User: A phenylalanine sits in a loop between a helix and a strand of the target, the beta isoform of spider mite tramtrack. The starting minibinder lies against it.

Target: MSSAQAFCLRRNNHSSDMSEHFERMFKEESLVDVTLSCKDGSIRAHKMVLSACSSYFKNIFSKFINPYQYPVVIMKDVPFADLRAIVEFIYRGEVFVPQEQLASVLKSAESLKVKGLSDVNVNKSQLIPRQQQHISGEHSAGQLGANVPLQHISSGVHGQAEFAATQPHNFLLTKQG

Starting binder: MKRPLIVDPEIEKYTEEELKNGVPIPLEDKNGTVYTATVFYIDGILTVVVIISDIDDEDVEDIVEQINNGELKII

A model of the two together, with the target as the first chain:
Amino acid sequence: MSSAQAFCLRRNNHSSDMSEHFERMFKEESLVDVTLSCKDGSIRAHKMVLSACSSYFKNIFSKFINPYQYPVVIMKDVPFADLRAIVEFIYRGEVFVPQEQLASVLKSAESLKVKGLSDVNVNKSQLIPRQQQHISGEHSAGQLGANVPLQHISSGVHGQAEFAATQPHNFLLTKQG
Amino acid sequence: MKRPLIVDPEIEKYTEEELKNGVPIPLEDKNGTVYTATVFYIDGILTVVVIISDIDDEDVEDIVEQINNGELKII
Repeated sequence: MSSAQAFCLRRNNHSSDMSEHFERMFKEESLVDVTLSCKDGSIRAHKMVLSACSSYFKNIFSKFINPYQYPVVIMKDVPFADLRAIVEFIYRGEVFVPQEQLASVLKSAESLKVKGLSDVNVNKSQLIPRQQQHISGEHSAGQLGANVPLQHISSGVHGQAEFAATQPHNFLLTKQG
Repeated sequence: MKRPLIVDPEIEKYTEEELKNGVPIPLEDKNGTVYTATVFYIDGILTVVVIISDIDDEDVEDIVEQINNGELKII
């Protein structure tokens, strides 16, 4: 009787919940183990998350396996704005990018071999103009997703309802699926 | 205006394969503190990785500034 019986214990929404937990740890800088630095700024992050989403980081961090050492990664030719957008994309799966930065961000993501951004022929479906991303004004989506392209970053794009058109052409980079 | 990193001239001494795998270059600051910089040059991106014992933001910014200003010496 009991030896032939097995039970599946299942957690619904496991993948989305795990992503939300990693994003929270990033925002709170909890358990961060690496600093990424450019000329104009730095970001604390998790080697495991970066390595899972970028073969560039996976390759670099495979050389630093001592858990008691803290690497500081200094990247000369990556603009900080690009790095920030790419890391946000890695943790959230999406990021809002001003039109004037789009080409630069995509070039940097290709160089950093970021999964979901370095696929040339698939990335067309990932470019959604911000206007089409406008889900609903009454849902907390305006509170949650529209305020910050990634997690809790407050987005001024809804503030451009002041009709100043200060950000007319932002693009949402999103992972397919 | 871009400032060259102290290690920029060193990349000419190494092959693409060596730079893909990381080249250790010891550096010393003015106080005699030694850091091992591992230098990568992959797809046009120069990357310098430094190991520190403290993760204080001040220490990180100080090391980055010294590297950018050429204030560390290659040993």

Reply: The structures and binding effects here all come from computation, not measurement. Changed residues are the binder's, and the residues they touch are the target's.

User: Evaluate Lys2Tyr + Phe40Asn against the starting baseline. Lys2 has no steady contact, while Phe40, on a strand, rests on Ile60, Lys63 and Phe64.

Reply: It probably underperforms by a wide margin. Tyr2 reaches Lys39 and Lys76, but Asn40 holds nothing steadily. A small amide likely cannot cover that greasy patch as a ring does.

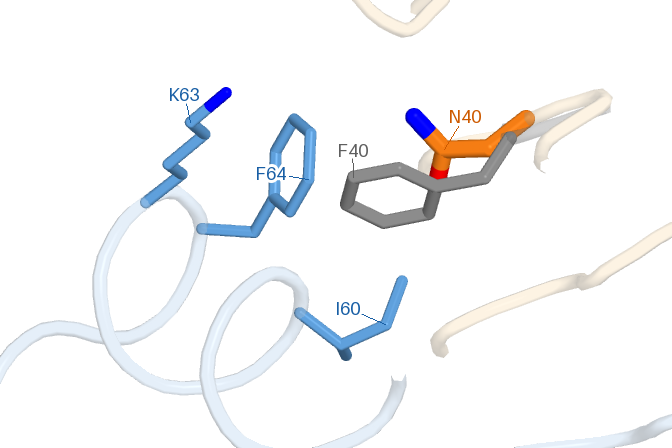
Phe40Asn beside Ile60, Lys63 and Phe64, with the old side chain gray, the new one orange and target residues blue. Each close-up shows one of several predicted models, with close polar atoms joined by dashes; the description keeps to bonds found in a majority of the models.

User: Your verdict on Phe40Asn + Ile42Leu + Ile45Val? Besides Phe40's patch, Ile42 touches Tyr56, and Ile45, on the next strand, touches Tyr56, Val78, Ser111 and Leu112.

Reply: A large predicted hindrance. Leu42 keeps Tyr56, but Asn40 only grazes Ile60, and Val45 loses Val78 and Leu112. Thinner hydrophobic packing at both sites is the likely cost.

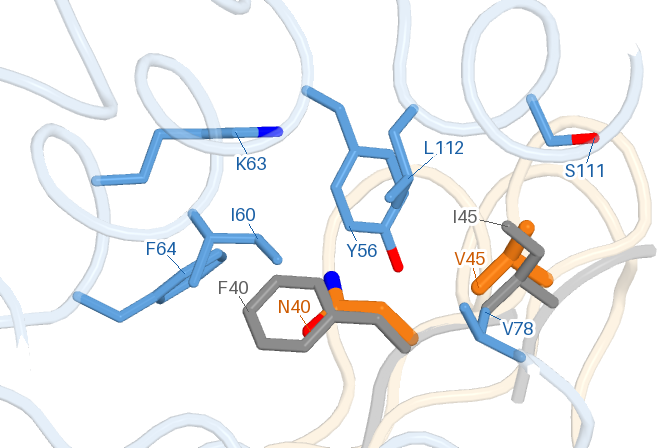
Ile45Val and Phe40Asn with Tyr56, Ile60, Phe64, Val78 and Leu112.

User: Any binding penalty from Asp43Asn + Ile52Ala + Leu72Val, all in loops? Asp43 forms a salt bridge with Lys113, Ile52 packs on Tyr70 and Val72, and Leu72 has no steady contact.

Reply: None; it's a predicted bonus, and this design becomes the baseline. Asn43 hydrogen-bonds to Ser111's backbone. Ala52 sheds the packing but keeps a backbone bond to Tyr70, the binder's Ser53 bonds to Tyr68's backbone, and position 72 stays clear. The new bonds may outweigh the salt bridge, though no single change can be credited.

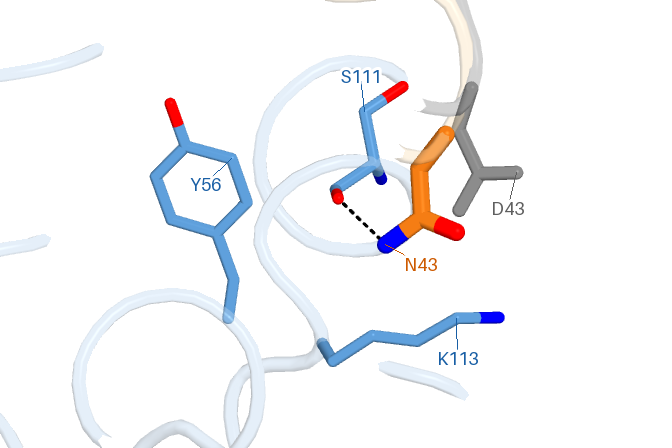
Asp43Asn near Tyr56, Ser111 and Lys113.

User: Does Phe40Leu + Ile45Gln strengthen binding? Phe40 covers its usual patch, and Ile45's pocket now includes Met75.

Reply: No, predicted binding gets weaker. Leu40 keeps only Lys63, and Gln45 only Tyr56. Leucine seems a poor substitute for the ring, and polar glutamine a poor fit for a largely nonpolar pocket.

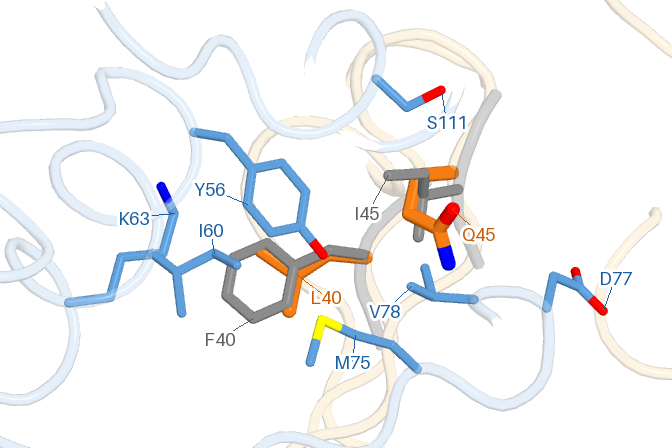
Ile45Gln and Phe40Leu with Tyr56, Ile60, Lys63, Met75 and Val78.

User: How does Ala52Gly + Ile67Val compare? Ala52 has its backbone bond to Tyr70, and Ile67, in a helix, leans on Ile74.

Reply: It probably falls below the baseline. Gly52 keeps its bond, while Val67 trades Ile74 for a backbone bond to Lys76. The binder's Ser53 loses Tyr68, perhaps because glycine loosens the loop.

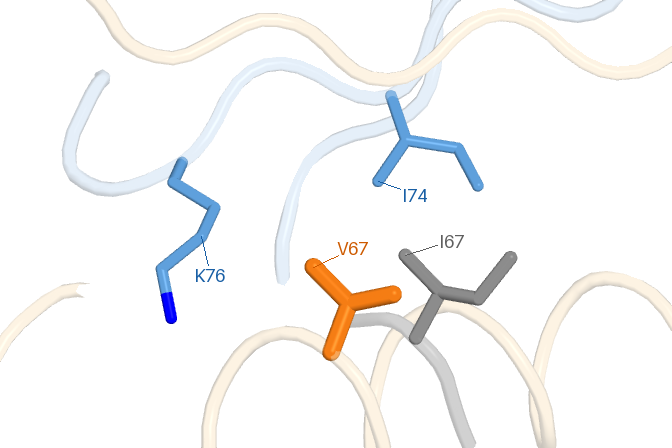
Ile67Val beside Ile74 and Lys76.

User: Is Val49Pro + Asn68Gly a help, a hindrance or neither? Val49, mid-strand, touches Phe64, Pro71 and Val73. Helical Asn68 hydrogen-bonds to Ser37 and the backbones of Cys38 and Lys39.

Reply: A severe hindrance in the model, and the binder shifts position. Pro49 touches Phe64 and Gln69, and Gly68 has just a backbone bond to Ser37. Proline lacks a backbone NH and plausibly distorts the strand that pairs with the target.

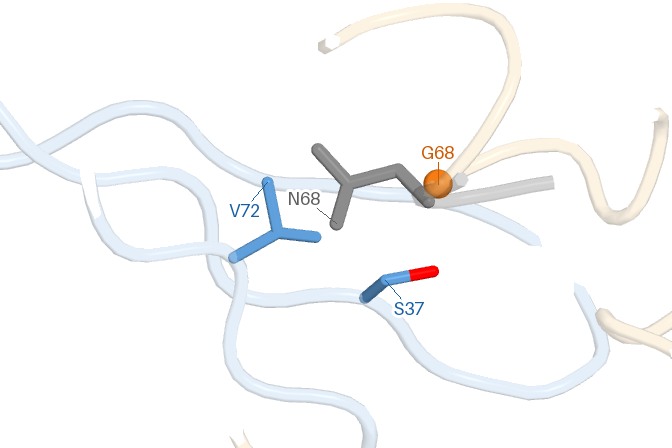
Asn68Gly near Ser37 and Val72, with the old binder overlaid on the new pose.

User: Is there a penalty for Asn43Asp + Asn68Asp? Asn43 bonds to Ser111, and Asn68 to Ser37, Cys38 and Lys39.

Reply: Yes, a predicted penalty. Asp43 recovers the Lys113 salt bridge but loses Ser111. Asp68 bonds to Lys39 and Lys76 but drops Ser37 and Cys38. Unlike asparagine, aspartate's side chain cannot donate hydrogen bonds, which may explain the losses.

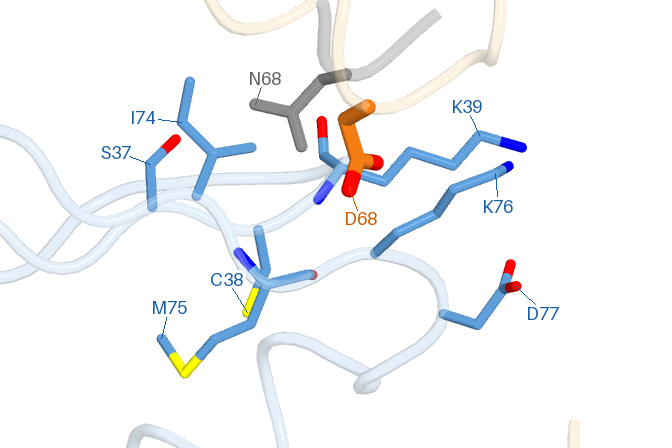
Asn68Asp among Ser37, Cys38, Lys39 and Lys76.

User: Does Ile45Leu + Val48Ala + Ala52Val tighten binding? Ile45 fills its pocket, while Val48 and Ala52 pair through their backbones with Ile74 and Tyr70.

Reply: No, binding is expected to weaken. Both backbone bonds survive and Val52 adds packing on Tyr70 and Val72, but Leu45 misses Met75 and the binder's Ser53 loses Tyr68. Alanine also favors strands less than valine, so the cause is unclear.

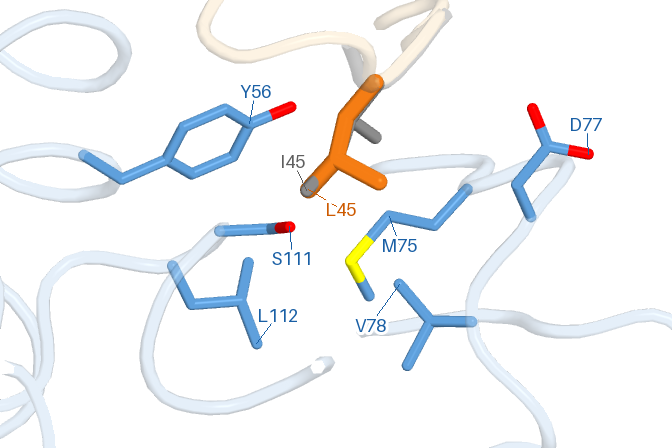
Ile45Leu amid Tyr56, Met75, Val78 and Leu112.

User: Evaluate Val64Tyr + Asn68Leu. Val64, on the same helix as Asn68, touches Val72 and Ile74, while Asn68 bonds to Ser37, Cys38 and Lys39.

Reply: It probably matches the baseline, which stays. Tyr64 packs on Cys38, Lys39 and Ile74, and Leu68 on Ile74. Nonpolar packing apparently can replace the hydrogen bonds here.

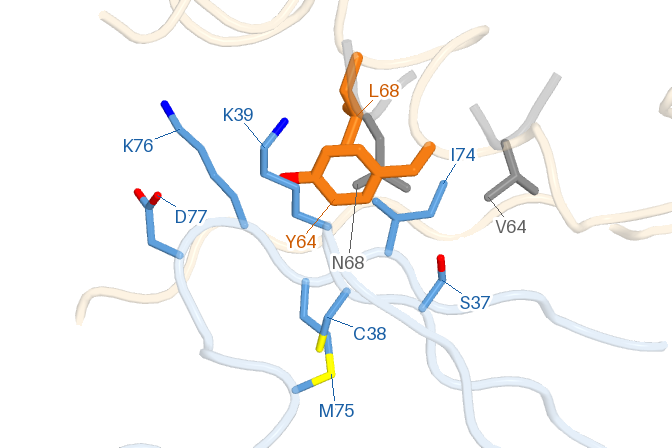
Asn68Leu and Val64Tyr by Cys38, Lys39 and Ile74, with the old binder overlaid on the new pose.

User: What is your verdict on Asn21Glu + Ile51Tyr? Asn21, in another helix, brushes Lys63, and Ile51, at the strand's end, touches Phe64, Gln69 and Pro71.

Reply: A major predicted hindrance. Glu21 gains a salt bridge to Lys63 and Tyr51 keeps all three partners, so these contacts don't explain it. The bulkier ring may displace the binder, which loses bonds to the target's Asn59 and Ser37.

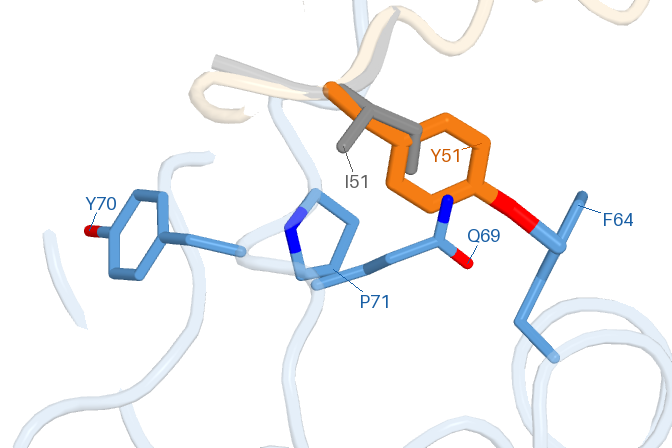
Ile51Tyr against Phe64, Gln69 and Pro71.

User: Any penalty from Ile51Asn + Ile67Val + Asn68Glu? Ile51 touches Phe64, Gln69 and Pro71, Ile67 touches Ile74, and Asn68 has its hydrogen bonds.

Reply: Yes, the model shows one. Val67 keeps Ile74, but Asn51 gives up Phe64 and Pro71 while bonding to Tyr70's backbone, and Glu68 lands near Asp77. Lost packing and repulsion between the acids could both contribute.

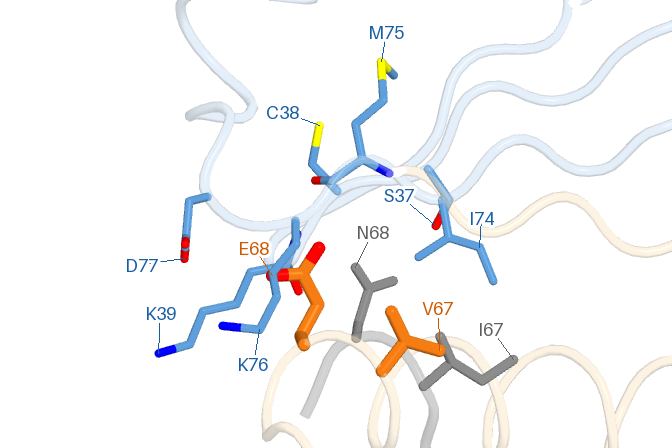
Asn68Glu and Ile67Val near Lys39, Ile74 and Asp77.

User: Does Lys20Tyr + Thr47Ala strengthen binding? Helical Lys20 bonds through its backbone to Asn59, and Thr47, on the pairing strand, hydrogen-bonds to Tyr56.

Reply: Yes, predicted binding strengthens, making this the baseline. Tyr20 keeps the bond and also packs on Asn59. Ala47 loses its hydrogen bond and only skims Tyr56, Ile60, Val73, Ile74 and Met75. Those mostly nonpolar surroundings may suit a methyl better than a hydroxyl, though either change could be responsible.

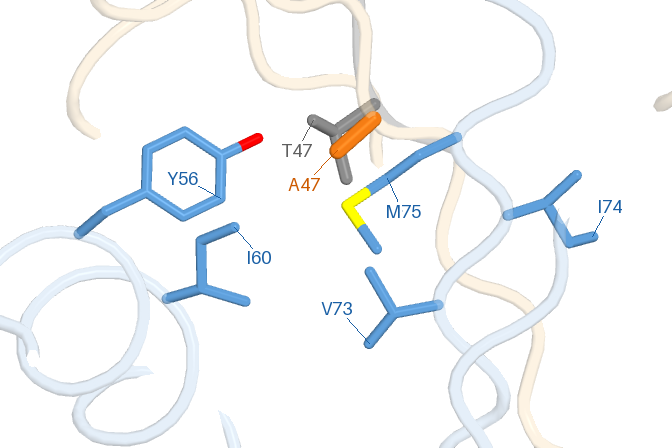
Thr47Ala among Tyr56, Ile60, Val73, Ile74 and Met75.

User: How does Met1Lys + Asn21Trp + Ala47Trp compare? Met1 has no steady contact, Asn21 rests on Lys63, and Ala47 lightly touches its neighbors.

Reply: It probably falls far below the baseline. Lys1 stays free, Trp21 meets Asn59 and Lys63, and Trp47 reaches Phe57, Ile60, Val73, Met75 and Leu112. But the binder's Ile45 loses Tyr56 and Met75, suggesting that Trp47 crowds it out.

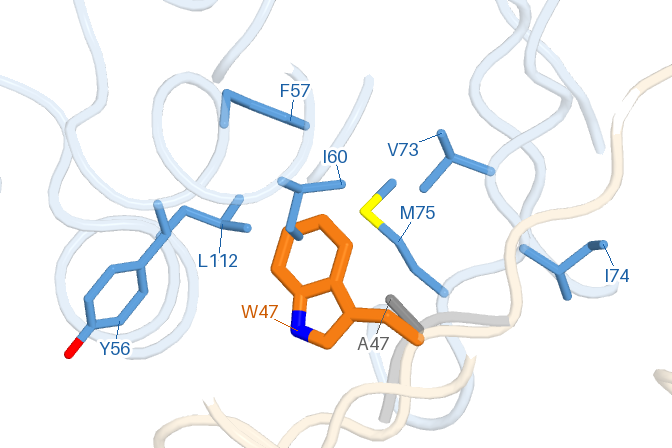
Ala47Trp among Phe57, Ile60, Val73, Met75 and Leu112.

User: Would Met1Glu + Val50Asp help or hinder? Met1 is free, while Val50 pairs with Val72's backbone and packs on Ile74.

Reply: It is predicted to hinder greatly. Glu1 has no steady contact, and Asp50 loses both partners, touching Phe64 instead. A charge on this hydrophobic strand likely disrupts the pairing.

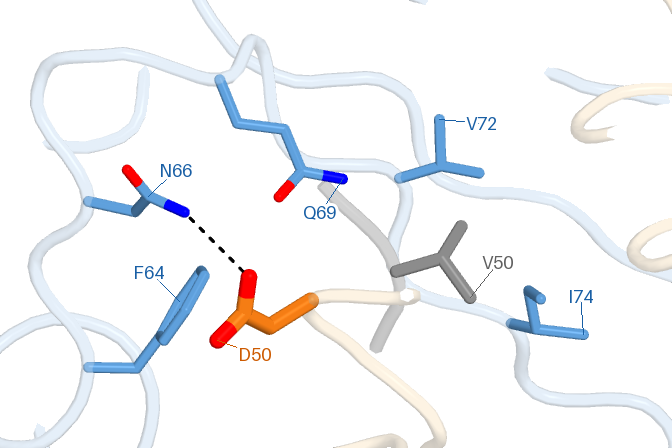
Val50Asp near Phe64, Val72 and Ile74.

User: Any penalty from Met1Arg + Tyr20Leu? Met1 is free, and Tyr20 both bonds to and packs on Asn59.

Reply: None predicted, and no bonus either, so the baseline stands. Arg1 stays free, and Leu20 keeps only the backbone bond. The ring's packing appears dispensable.

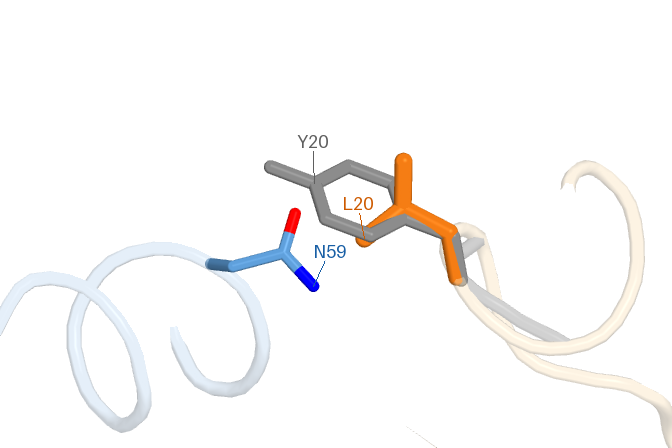
Tyr20Leu beside Asn59.

User: Does Phe40Ile + Ile45Ser strengthen binding? Phe40 covers Ile60, Lys63 and Phe64, and Ile45 touches Tyr56, Met75, Val78, Ser111 and Leu112.

Reply: No, computed binding gets much weaker. Ile40 keeps only Ile60, and Ser45 only Tyr56, now with a hydrogen bond. One bond probably cannot repay so much lost packing.

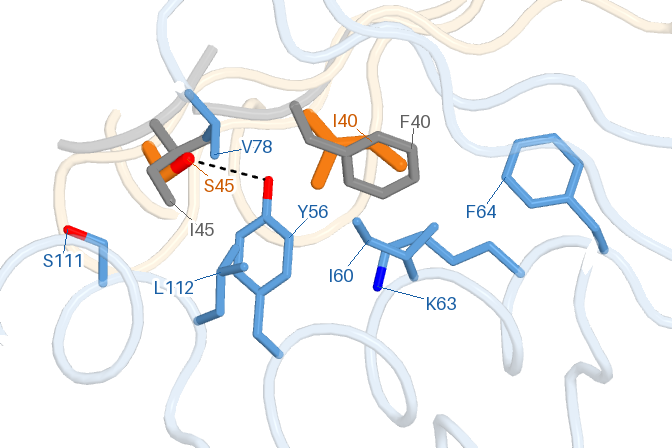
Ile45Ser and Phe40Ile with Tyr56, Ile60, Phe64, Val78 and Leu112.

User: Which design comes out best, and what does this target want?

Reply: The best carries Lys20Tyr + Asp43Asn + Thr47Ala + Ile52Ala + Leu72Val. It is predicted to bind far better than the start, with a confidently modelled interface.

Final binder: MKRPLIVDPEIEKYTEEELYNGVPIPLEDKNGTVYTATVFYINGILAVVVIASDIDDEDVEDIVEQINNGEVKII

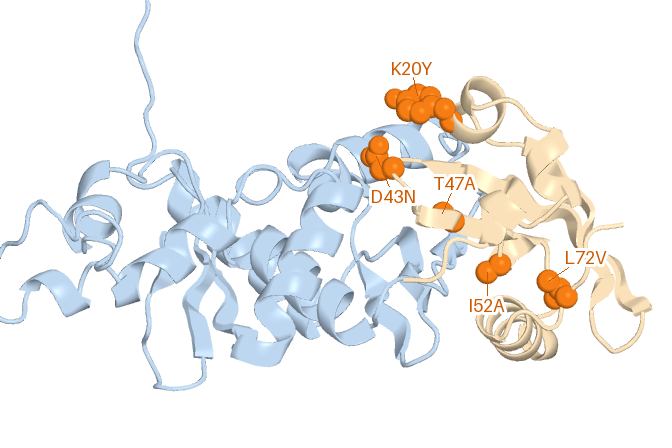
The final complex, with the target pale blue, the binder pale orange and changed side chains as orange spheres.

The predictions favor a binder whose residues 48 to 52 pair backbone to backbone with the target's Tyr70, Val72 and Ile74, with branched nonpolar side chains at 49, 50 and 51. They favor binder Phe40 over the target's Ile60, Lys63 and Phe64, and binder Ile45 in the pocket between Tyr56 and Leu112. Every design replacing either scores worse in the predictions, though always alongside other changes.

Elsewhere on the binder, the favored designs have alanine at 47 and 52 and a neutral amide at 43, facing the target's Ser111. Position 68 takes asparagine, or leucine when paired with Tyr64, while position 20 tolerates tyrosine or leucine. The predictions argue against proline or charge in the pairing strand, large rings at 47 or 51, acids at 68, and small or polar replacements at 40 and 45.